# Substitutions in a minibinder against a Microbacterium Asp23/Gls24 protein

The target was an Asp23/Gls24 family envelope stress response protein from Microbacterium.

Target sequence: MSTPLTSTGLSPIVRGVAGVTDAYSPRPALTQVADMATAALRGAAVPPPEVVVETAGDVVSVSTRIAVDRAASAADVARGVADALLDQLPDGATVSVDVGRIS

Starting binder sequence: SEEEVIRQVMEFVDAMSPNRKSLSLTDPDLGITLRVEQISKDPPQFRVEIVLSKVSESVRERLERLLKEEPKVKEIRIIQV

Co-folded model of the target and the binder:
């Protein structure tokens, strides 16, 4: 049994962590500049993935952004998400988690 | 509350480890944007960047003192708006 190392395969892992109430695209790695203006003009861009998987050389990097239950510790939930993702990734992979609290 | 802001920052710093490239939080109700990022792996060292909008300067000073005492934190940037 294996989990695909894609947004589609990893999103259920993120959403299954206790305290996570939603998952959505992390902040872009690229600057906001002309790419944002161009995407707005096209009006039909594919929604950004909830989990971004990047490979640079031999290093796999995964990033996501989550909403956390108000009653939960944001730091504990973020750690739980990172650990759950790392469990699916090869040794040496790194994880970035951004908690956006939505009130 | 101002104590909750301090708690959130220190909890996120405590949650960092060598395999977590960054952990961040945006909480408009607390008026905080926080990013803890790994800048070195061997030894593990981290940068803390904070933007504060709803707290007094005394909170900024307390955070700066607390973060300077953390051995794993090498770079600190706190902006108060």
């Amino acid at each position: 049994m294996s989990t695909p190392l894609t947004s589609t395969g990893l999103s259920p892992i993120v959403r299954g962590v206790a305290g996570v109430t939603d998952a959505y695209s992390p902040r872009p790695a690229l600057t906001q500049v002309a790419d944002m203006a161009t995407a707005a003009l096209r009006g039909a861009a594919v929604p950004p993935p909830e989990v971004v998987v990047e490979t640079a050389g031999d290093v796999v990097s995964v990033s996501t952004r989550i909403a956390v239950d108000r009653a939960a510790s944001a730091a504990d939930v973020a750690r739980g998400v990172a650990d759950a993702l790392l469990d699916q990734l090869p040794d040496g992979a790194t994880v970035s988690v951004d908690v956006g609290r939505i009130s | 509350s101002e104590e909750e802001v301090i708690r959130q920052v220190m909890e996120f710093v405590d949650a960092m480890s060598p395999n977590r490239k960054s952990l961040s939080l945006t909480d408009p109700d607390l008026g905080i944007t926080l990013r803890v990022e790994q800048i070195s792996k061997d030894p593990p060292q981290f940068r803390v960047e904070i933007v504060l909008s709803k707290v007094s300067e005394s909170v900024r000073e307390r955070l700066e003192r607390l973060l300077k005492e953390e051995p794993k934190v090498k770079e600190i940037r706190i902006i108060q708006v």

All structures and binding effects described here were predicted by computation, and none was measured in an experiment.

## S to E at position 22 and L to Y at position 23

Both positions lay in the binder's first strand, where S22 made a backbone hydrogen bond with target V97 and L23 rested against that same valine. Predicted affinity stayed about level, and the starting design was kept.

E22 preserved the backbone bond, while Y23 reached target A78 and A82 as well as V97. Elsewhere, binder D29 lost its salt bridge to target R70. The site evidently had room for an aromatic ring, although the pair brought no net gain.

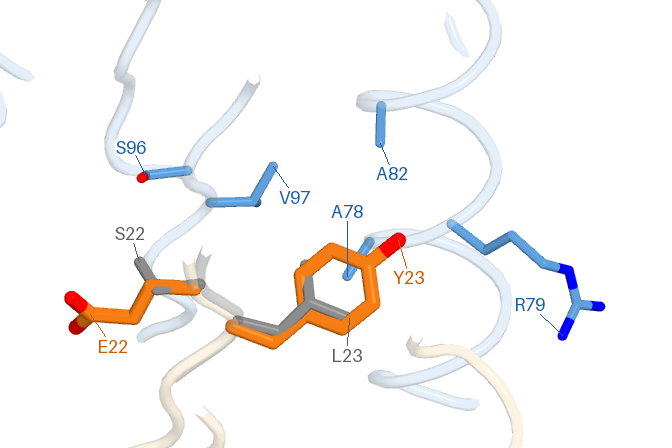
L to Y at position 23 and S to E at position 22 near target A78, R79, A82, S96 and V97, with old side chains gray, new ones orange and target residues blue. Here and below, any dashes link polar atoms that lie close in one sampled model; the discussion ignores those that don't recur across predictions.

## S to A at position 22

This mutant removed the hydroxyl from binder S22, whose link to target V97 ran through the backbone. The calculation showed no real preference, so serine stayed. A22 made the same bond, suggesting that the hydroxyl contributed little.

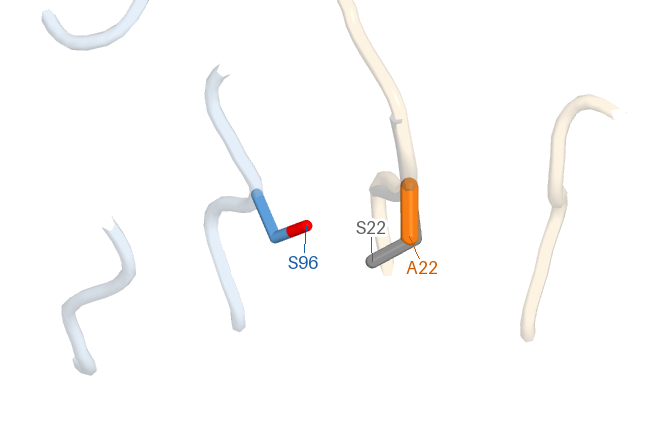
S to A at position 22, beside target S96.

## L to K at position 23

Binder L23, which lay against target V97, was exchanged for a positively charged residue. Predicted affinity fell sharply, and the mutant was dropped.

No reliable binding arrangement emerged, so its contacts could not be read. Since leucine and tyrosine both fitted here, the likely problem was placing a charge, which is costly to strip of water, against a nonpolar surface.

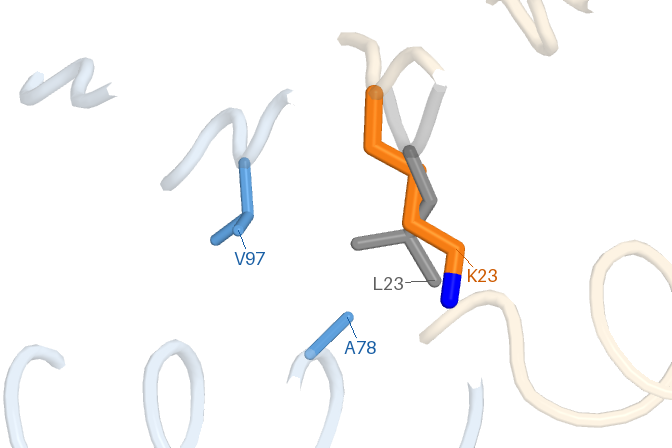
L to K at position 23, overlaid on the earlier design's pose, with target A78 and V97.

## E to D at position 11

E11, in the binder's first helix, formed a hydrogen bond with target S73. Shortening it by one carbon left predicted binding essentially unchanged, and glutamate was retained. D11 only grazed target S73 and A75, so the original bond was probably worth little.

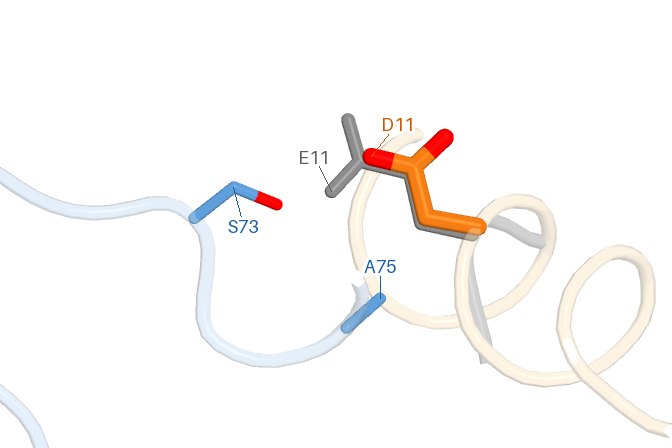
E to D at position 11, near target S73 and A75.

## S to K at position 22

Here a long, basic side chain replaced binder S22, the backbone partner of target V97. The mutant was neither favored nor disfavored by the calculation and was not adopted.

K22 kept the backbone bond and leaned against target S96. With acidic, basic and small residues all tolerated, this position appeared to work mainly through its backbone.

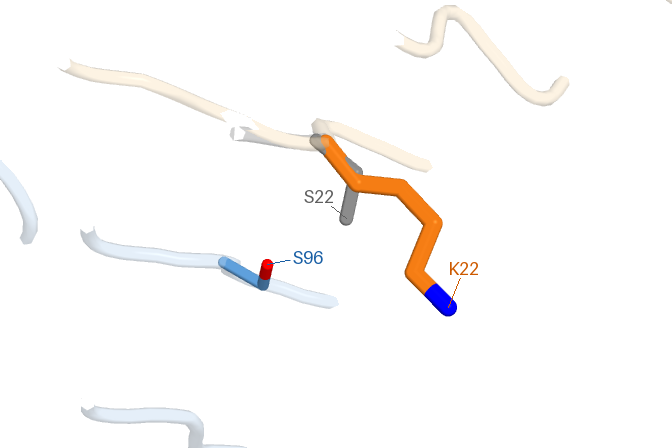
S to K at position 22, beside target S96.

## E to A at position 4 and N to R at position 19

E4, in the binder's first helix, had no persistent contact with the target. N19, in the loop before the first strand, touched target L86 and shared a backbone hydrogen bond with target V95. Together the substitutions were predicted to boost binding, and this mutant became the best design so far.

R19 kept both contacts and added hydrogen bonds to the backbone of target P90 and A93. Binder A15 also met target R79, and binder D27 met target I102. Arginine's reach and hydrogen-bond donors offered a plausible explanation, since A4 stayed clear of the target, but neither substitution was tested alone.

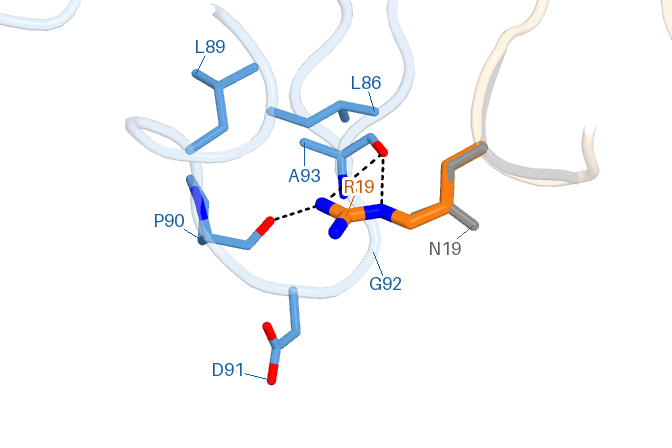
N to R at position 19, with target L86, L89, P90, D91, G92 and A93.

## K to V at position 41

K41 sat in a binder loop with no lasting target contact. Predicted affinity held steady against the best design so far, and lysine remained. V41 was likewise out of contact, which probably explained the indifference.

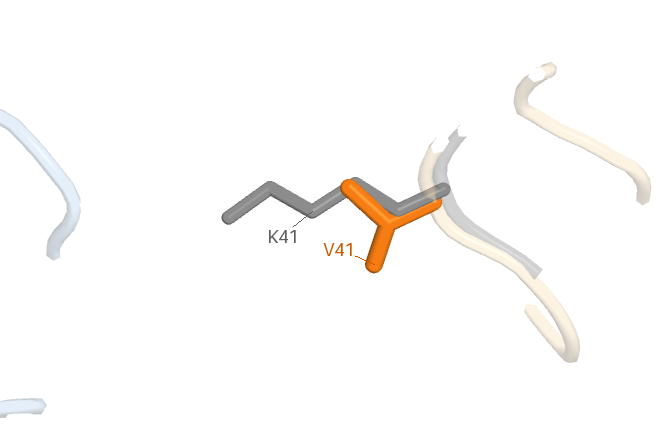
K to V at position 41, with no target residue close enough to draw.

## V to A at position 59 and Q to L at position 80

Neither V59, in the binder's second helix, nor Q80, in its fourth strand, engaged the target. The pair made little difference to modelled binding and was set aside. Both replacements also remained off the interface.

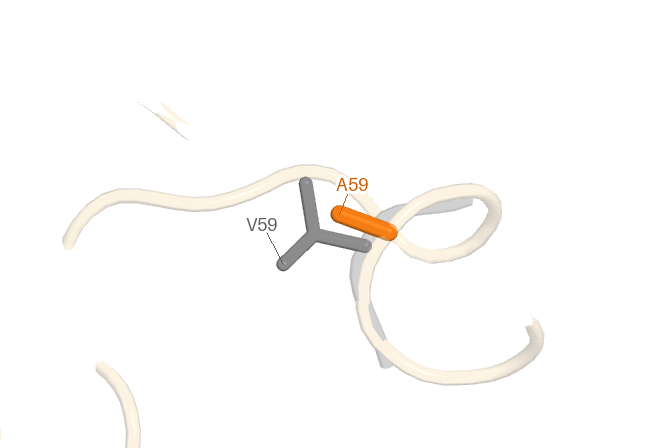
V to A at position 59, with no target residue in drawing range.

## I to V at position 6 and E to A at position 69

I6 and E69 belonged to the binder's first and second helices, and neither held on to the target. The calculation rated this mutant about equal to the best design so far, which was kept. The smaller side chains formed no stable contacts either.

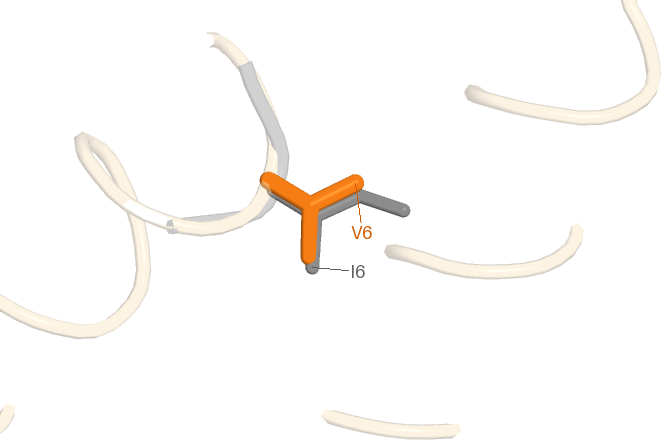
I to V at position 6, with no target residue near enough to show.

## A to V at position 15 and R to I at position 19

Binder A15, in the first helix, touched target R79. Binder R19 lay against target L86 and hydrogen-bonded to the backbone of target P90, A93 and V95. This combination was disfavored by the calculation and discarded.

V15 reached target A75 as well as R79, and binder L23 and S24 gained contact with target A78 and D98, respectively. I19, however, kept only the L86 contact. The lost hydrogen bonds were a likely cause, although this mutant could not separate the two substitutions.

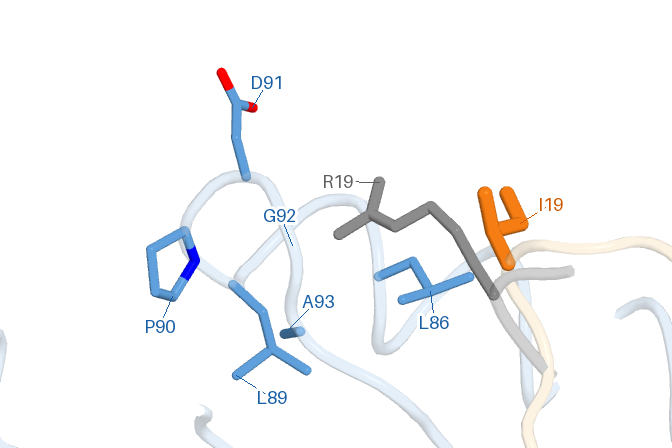
R to I at position 19, with target L86, L89, P90, D91, G92 and A93.

## R to I at position 19

This time isoleucine alone replaced binder R19, with its contact to target L86 and its hydrogen bonds to target P90, A93 and V95. Predicted affinity fell, and arginine stayed.

Again only the L86 contact survived, so this substitution was enough to cause a decline without V15. Isoleucine has no side-chain donors, and its branching near the backbone may also have disturbed the bond to V95.

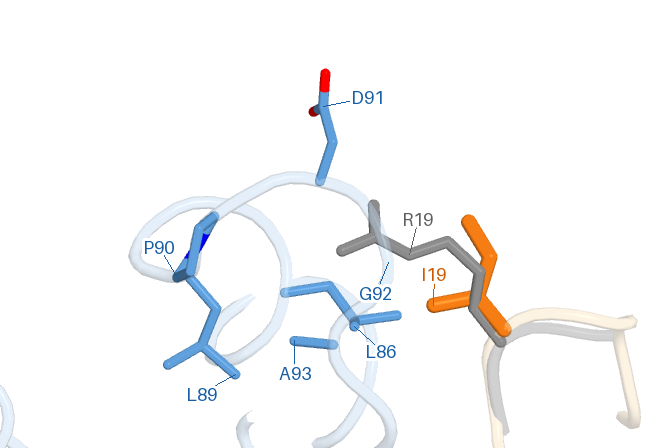
R to I at position 19 as a single substitution, near target L86, L89, P90, D91, G92 and A93.

## S to A at position 56

S56 occupied a binder loop away from the interface. Alanine had no appreciable effect on predicted binding and was not carried forward. It did not engage the target, and the accompanying loss of contact between binder A15 and target R79 apparently cost little.

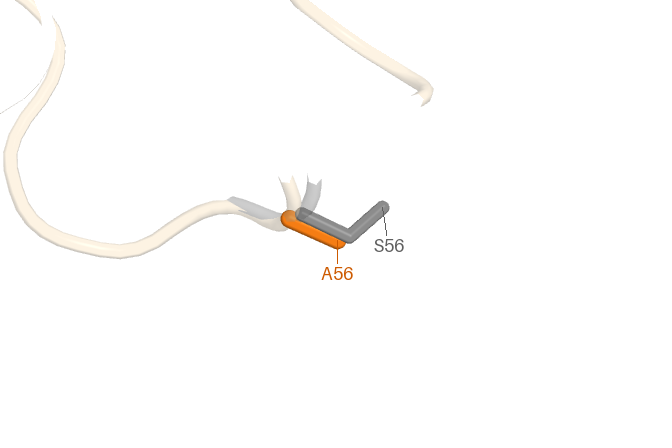
S to A at position 56, with no target residue close enough to draw.

## R to G at position 20 and L to F at position 25

Binder loop residue R20 lay against target R79 and A82 and formed a salt bridge with target D83, though its charge sat close to the like charge of R79. L25, in the binder's first strand, touched target V99. The pair was predicted to diminish binding and was rejected.

The binder shifted on the target. G20 made a backbone bond with target V95, F25 touched target A74 and V99, and binder A15 reached target A75. Binder R19 gained salt bridges to target D83 and D87 but lost its bond to target P90, and both R19 and binder K21 lost their backbone bonds to V95. Glycine may have loosened the loop, or the larger phenylalanine may have displaced the strand; the two effects could not be separated.

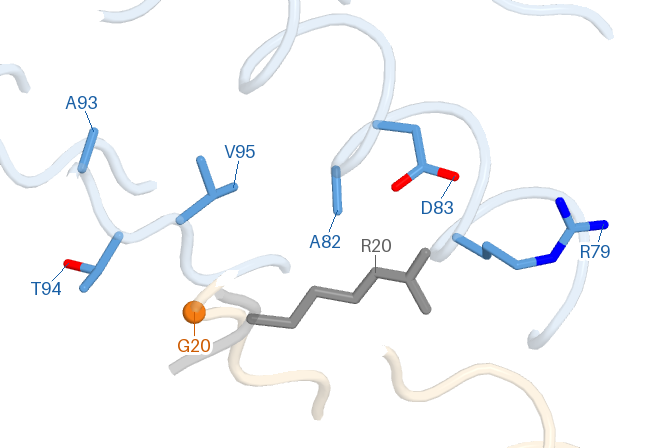
R to G at position 20, with target R79, A82, D83, A93, T94 and V95.

## E to D at position 3

E3, near the start of the binder's first helix, had no regular partner on the target. Predicted affinity was much the same with aspartate, so glutamate was kept. D3 found no partner either, and binder A15 again parted from target R79 without evident cost.

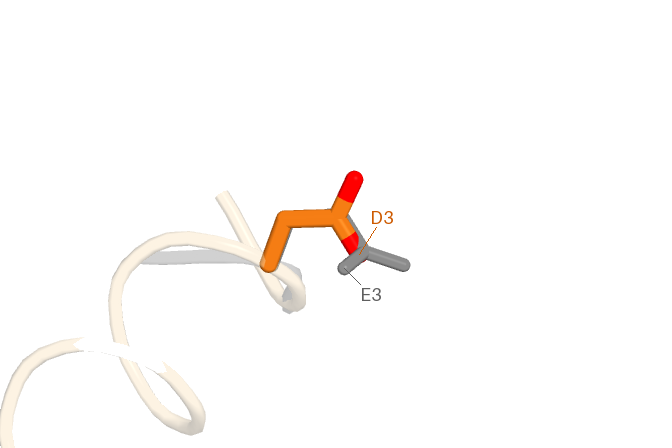
E to D at position 3, with no target residue in drawing range.

## D to E at position 27

D27, in the binder's first strand, rested against target I102. Lengthening it while keeping its charge was disfavored by the calculation, and aspartate remained.

E27 still touched I102, binder S24 gained contact with target D98, and binder A15 left target R79. That last loss had also occurred in neutral mutants, so the contacts did not explain the decline.

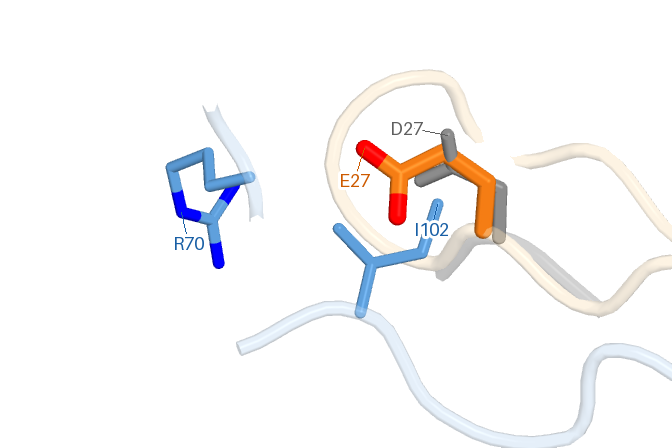
D to E at position 27, near target R70 and I102.

## R to Y at position 20

Binder R20 bridged to target D83 and touched target A82 and R79, with the two positive charges close together. With tyrosine in its place, predicted affinity rose greatly, and this mutant became the best design so far.

Y20 spread across target R79, A82, D83 and L86 and hydrogen-bonded to D83. Binder R19 took over the salt bridge to D83, giving up its bonds to target P90 and V95. Binder A15 and L23 gained contact with target A75 and A78, respectively. Tyrosine probably suited this helix face because it removed the charge repulsion, covered nonpolar surface and still offered D83 a polar partner.

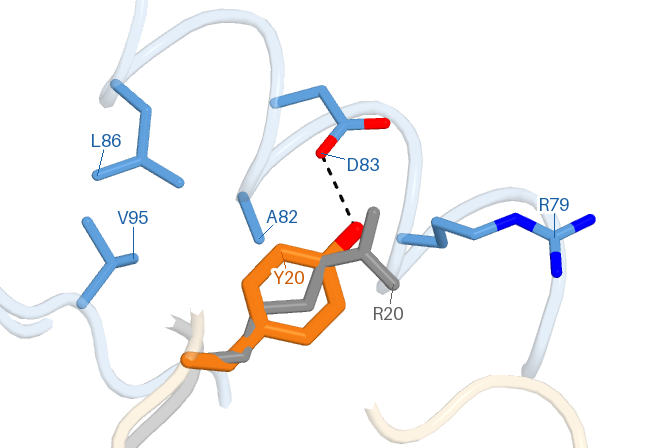
R to Y at position 20, with target R79, A82, D83, L86 and V95.

## Y to N at position 20

A small, neutral amide replaced binder Y20, which covered target R79, A82, D83 and L86 and hydrogen-bonded to D83. The substitution was predicted to diminish binding, so tyrosine stayed.

N20 merely brushed target R79, A82, L86 and V95. Binder R19 lost its salt bridge to target D83, although the backbone of binder A15 gained a hydrogen bond to target R79. Because asparagine is also uncharged, relief of repulsion seemed insufficient to explain tyrosine's advantage; its size and reach probably mattered too.

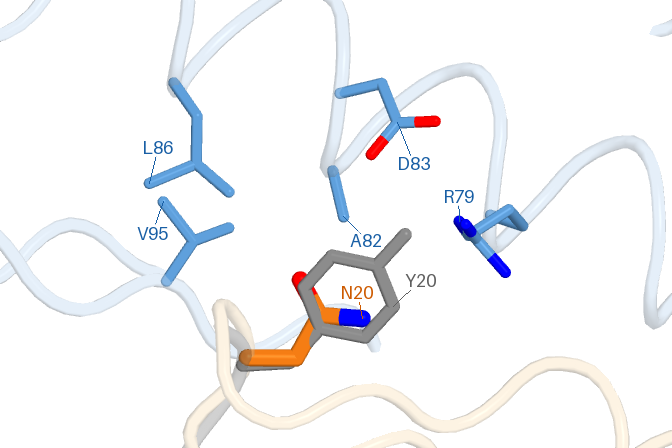
Y to N at position 20, with target R79, A82, D83, L86 and V95.

## E to S at position 11 and T to S at position 26

In the best design so far, binder E11 only skimmed target S73 and A75, while binder T26, in the first strand, made a backbone hydrogen bond with target V99. The two serines left predicted affinity about where it was and were not adopted.

S11 lightly touched A75, and S26 preserved the backbone bond. Binder F12 and S24 gained contact with target V99 and D98, respectively. Neither original side chain appeared essential.

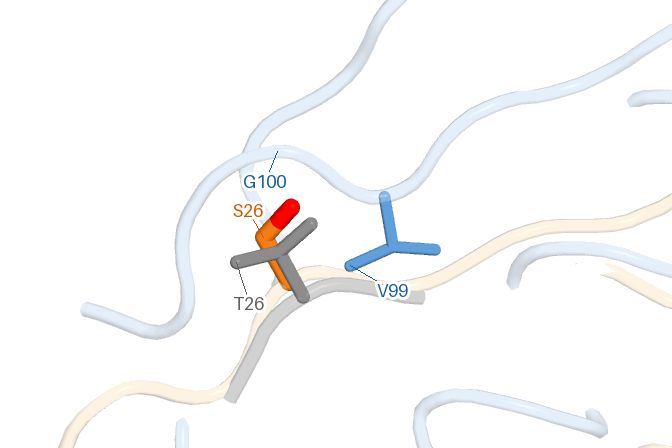
T to S at position 26, beside target V99 and G100.

## The final design

The best design overall carried E to A at position 4, N to R at position 19 and R to Y at position 20. Its predicted binding was far stronger than that of the starting design, and its interface was modelled with confidence.

Final binder sequence: SEEAVIRQVMEFVDAMSPRYKSLSLTDPDLGITLRVEQISKDPPQFRVEIVLSKVSESVRERLERLLKEEPKVKEIRIIQV

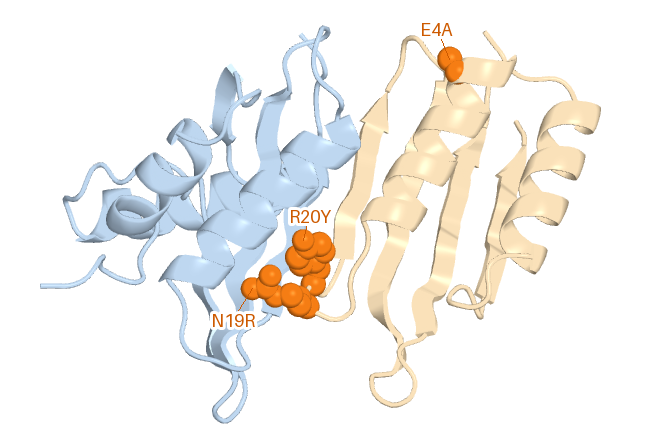
The whole final complex, with the target pale blue, the binder pale orange and the side chains that differ from the start as orange spheres.

## What this target wants from a binder

The predictions favored a binder that paired with the target's strand and covered the neighboring helix. Binder K21, S22, S24 and T26 supplied backbone hydrogen bonds along target V95, V97 and V99. Side-chain identity mattered little at position 22, and serine was tolerated at 26.

Beside that pairing, binder F12, A15, L23 and L25 covered a nonpolar surface formed by target A74, A75, A78, V97, V99 and I102. Position 23 accepted leucine or tyrosine, whereas lysine was strongly disfavored. At the far end, the calculation preferred aspartate to glutamate at binder position 27, and binder D29 paired with target R70.

The clearest preferences lay in the binder's loop. Position 20 favored tyrosine, a large, uncharged residue able to cover target R79, A82 and L86 while hydrogen-bonding to D83. Position 19 favored arginine, which could lie against L86 and reach polar partners, finally D83. The predictions argued against isoleucine at 19, arginine or asparagine at 20, and glycine at 20 combined with phenylalanine at 25. Substitutions confined to positions away from the interface offered no predicted gain.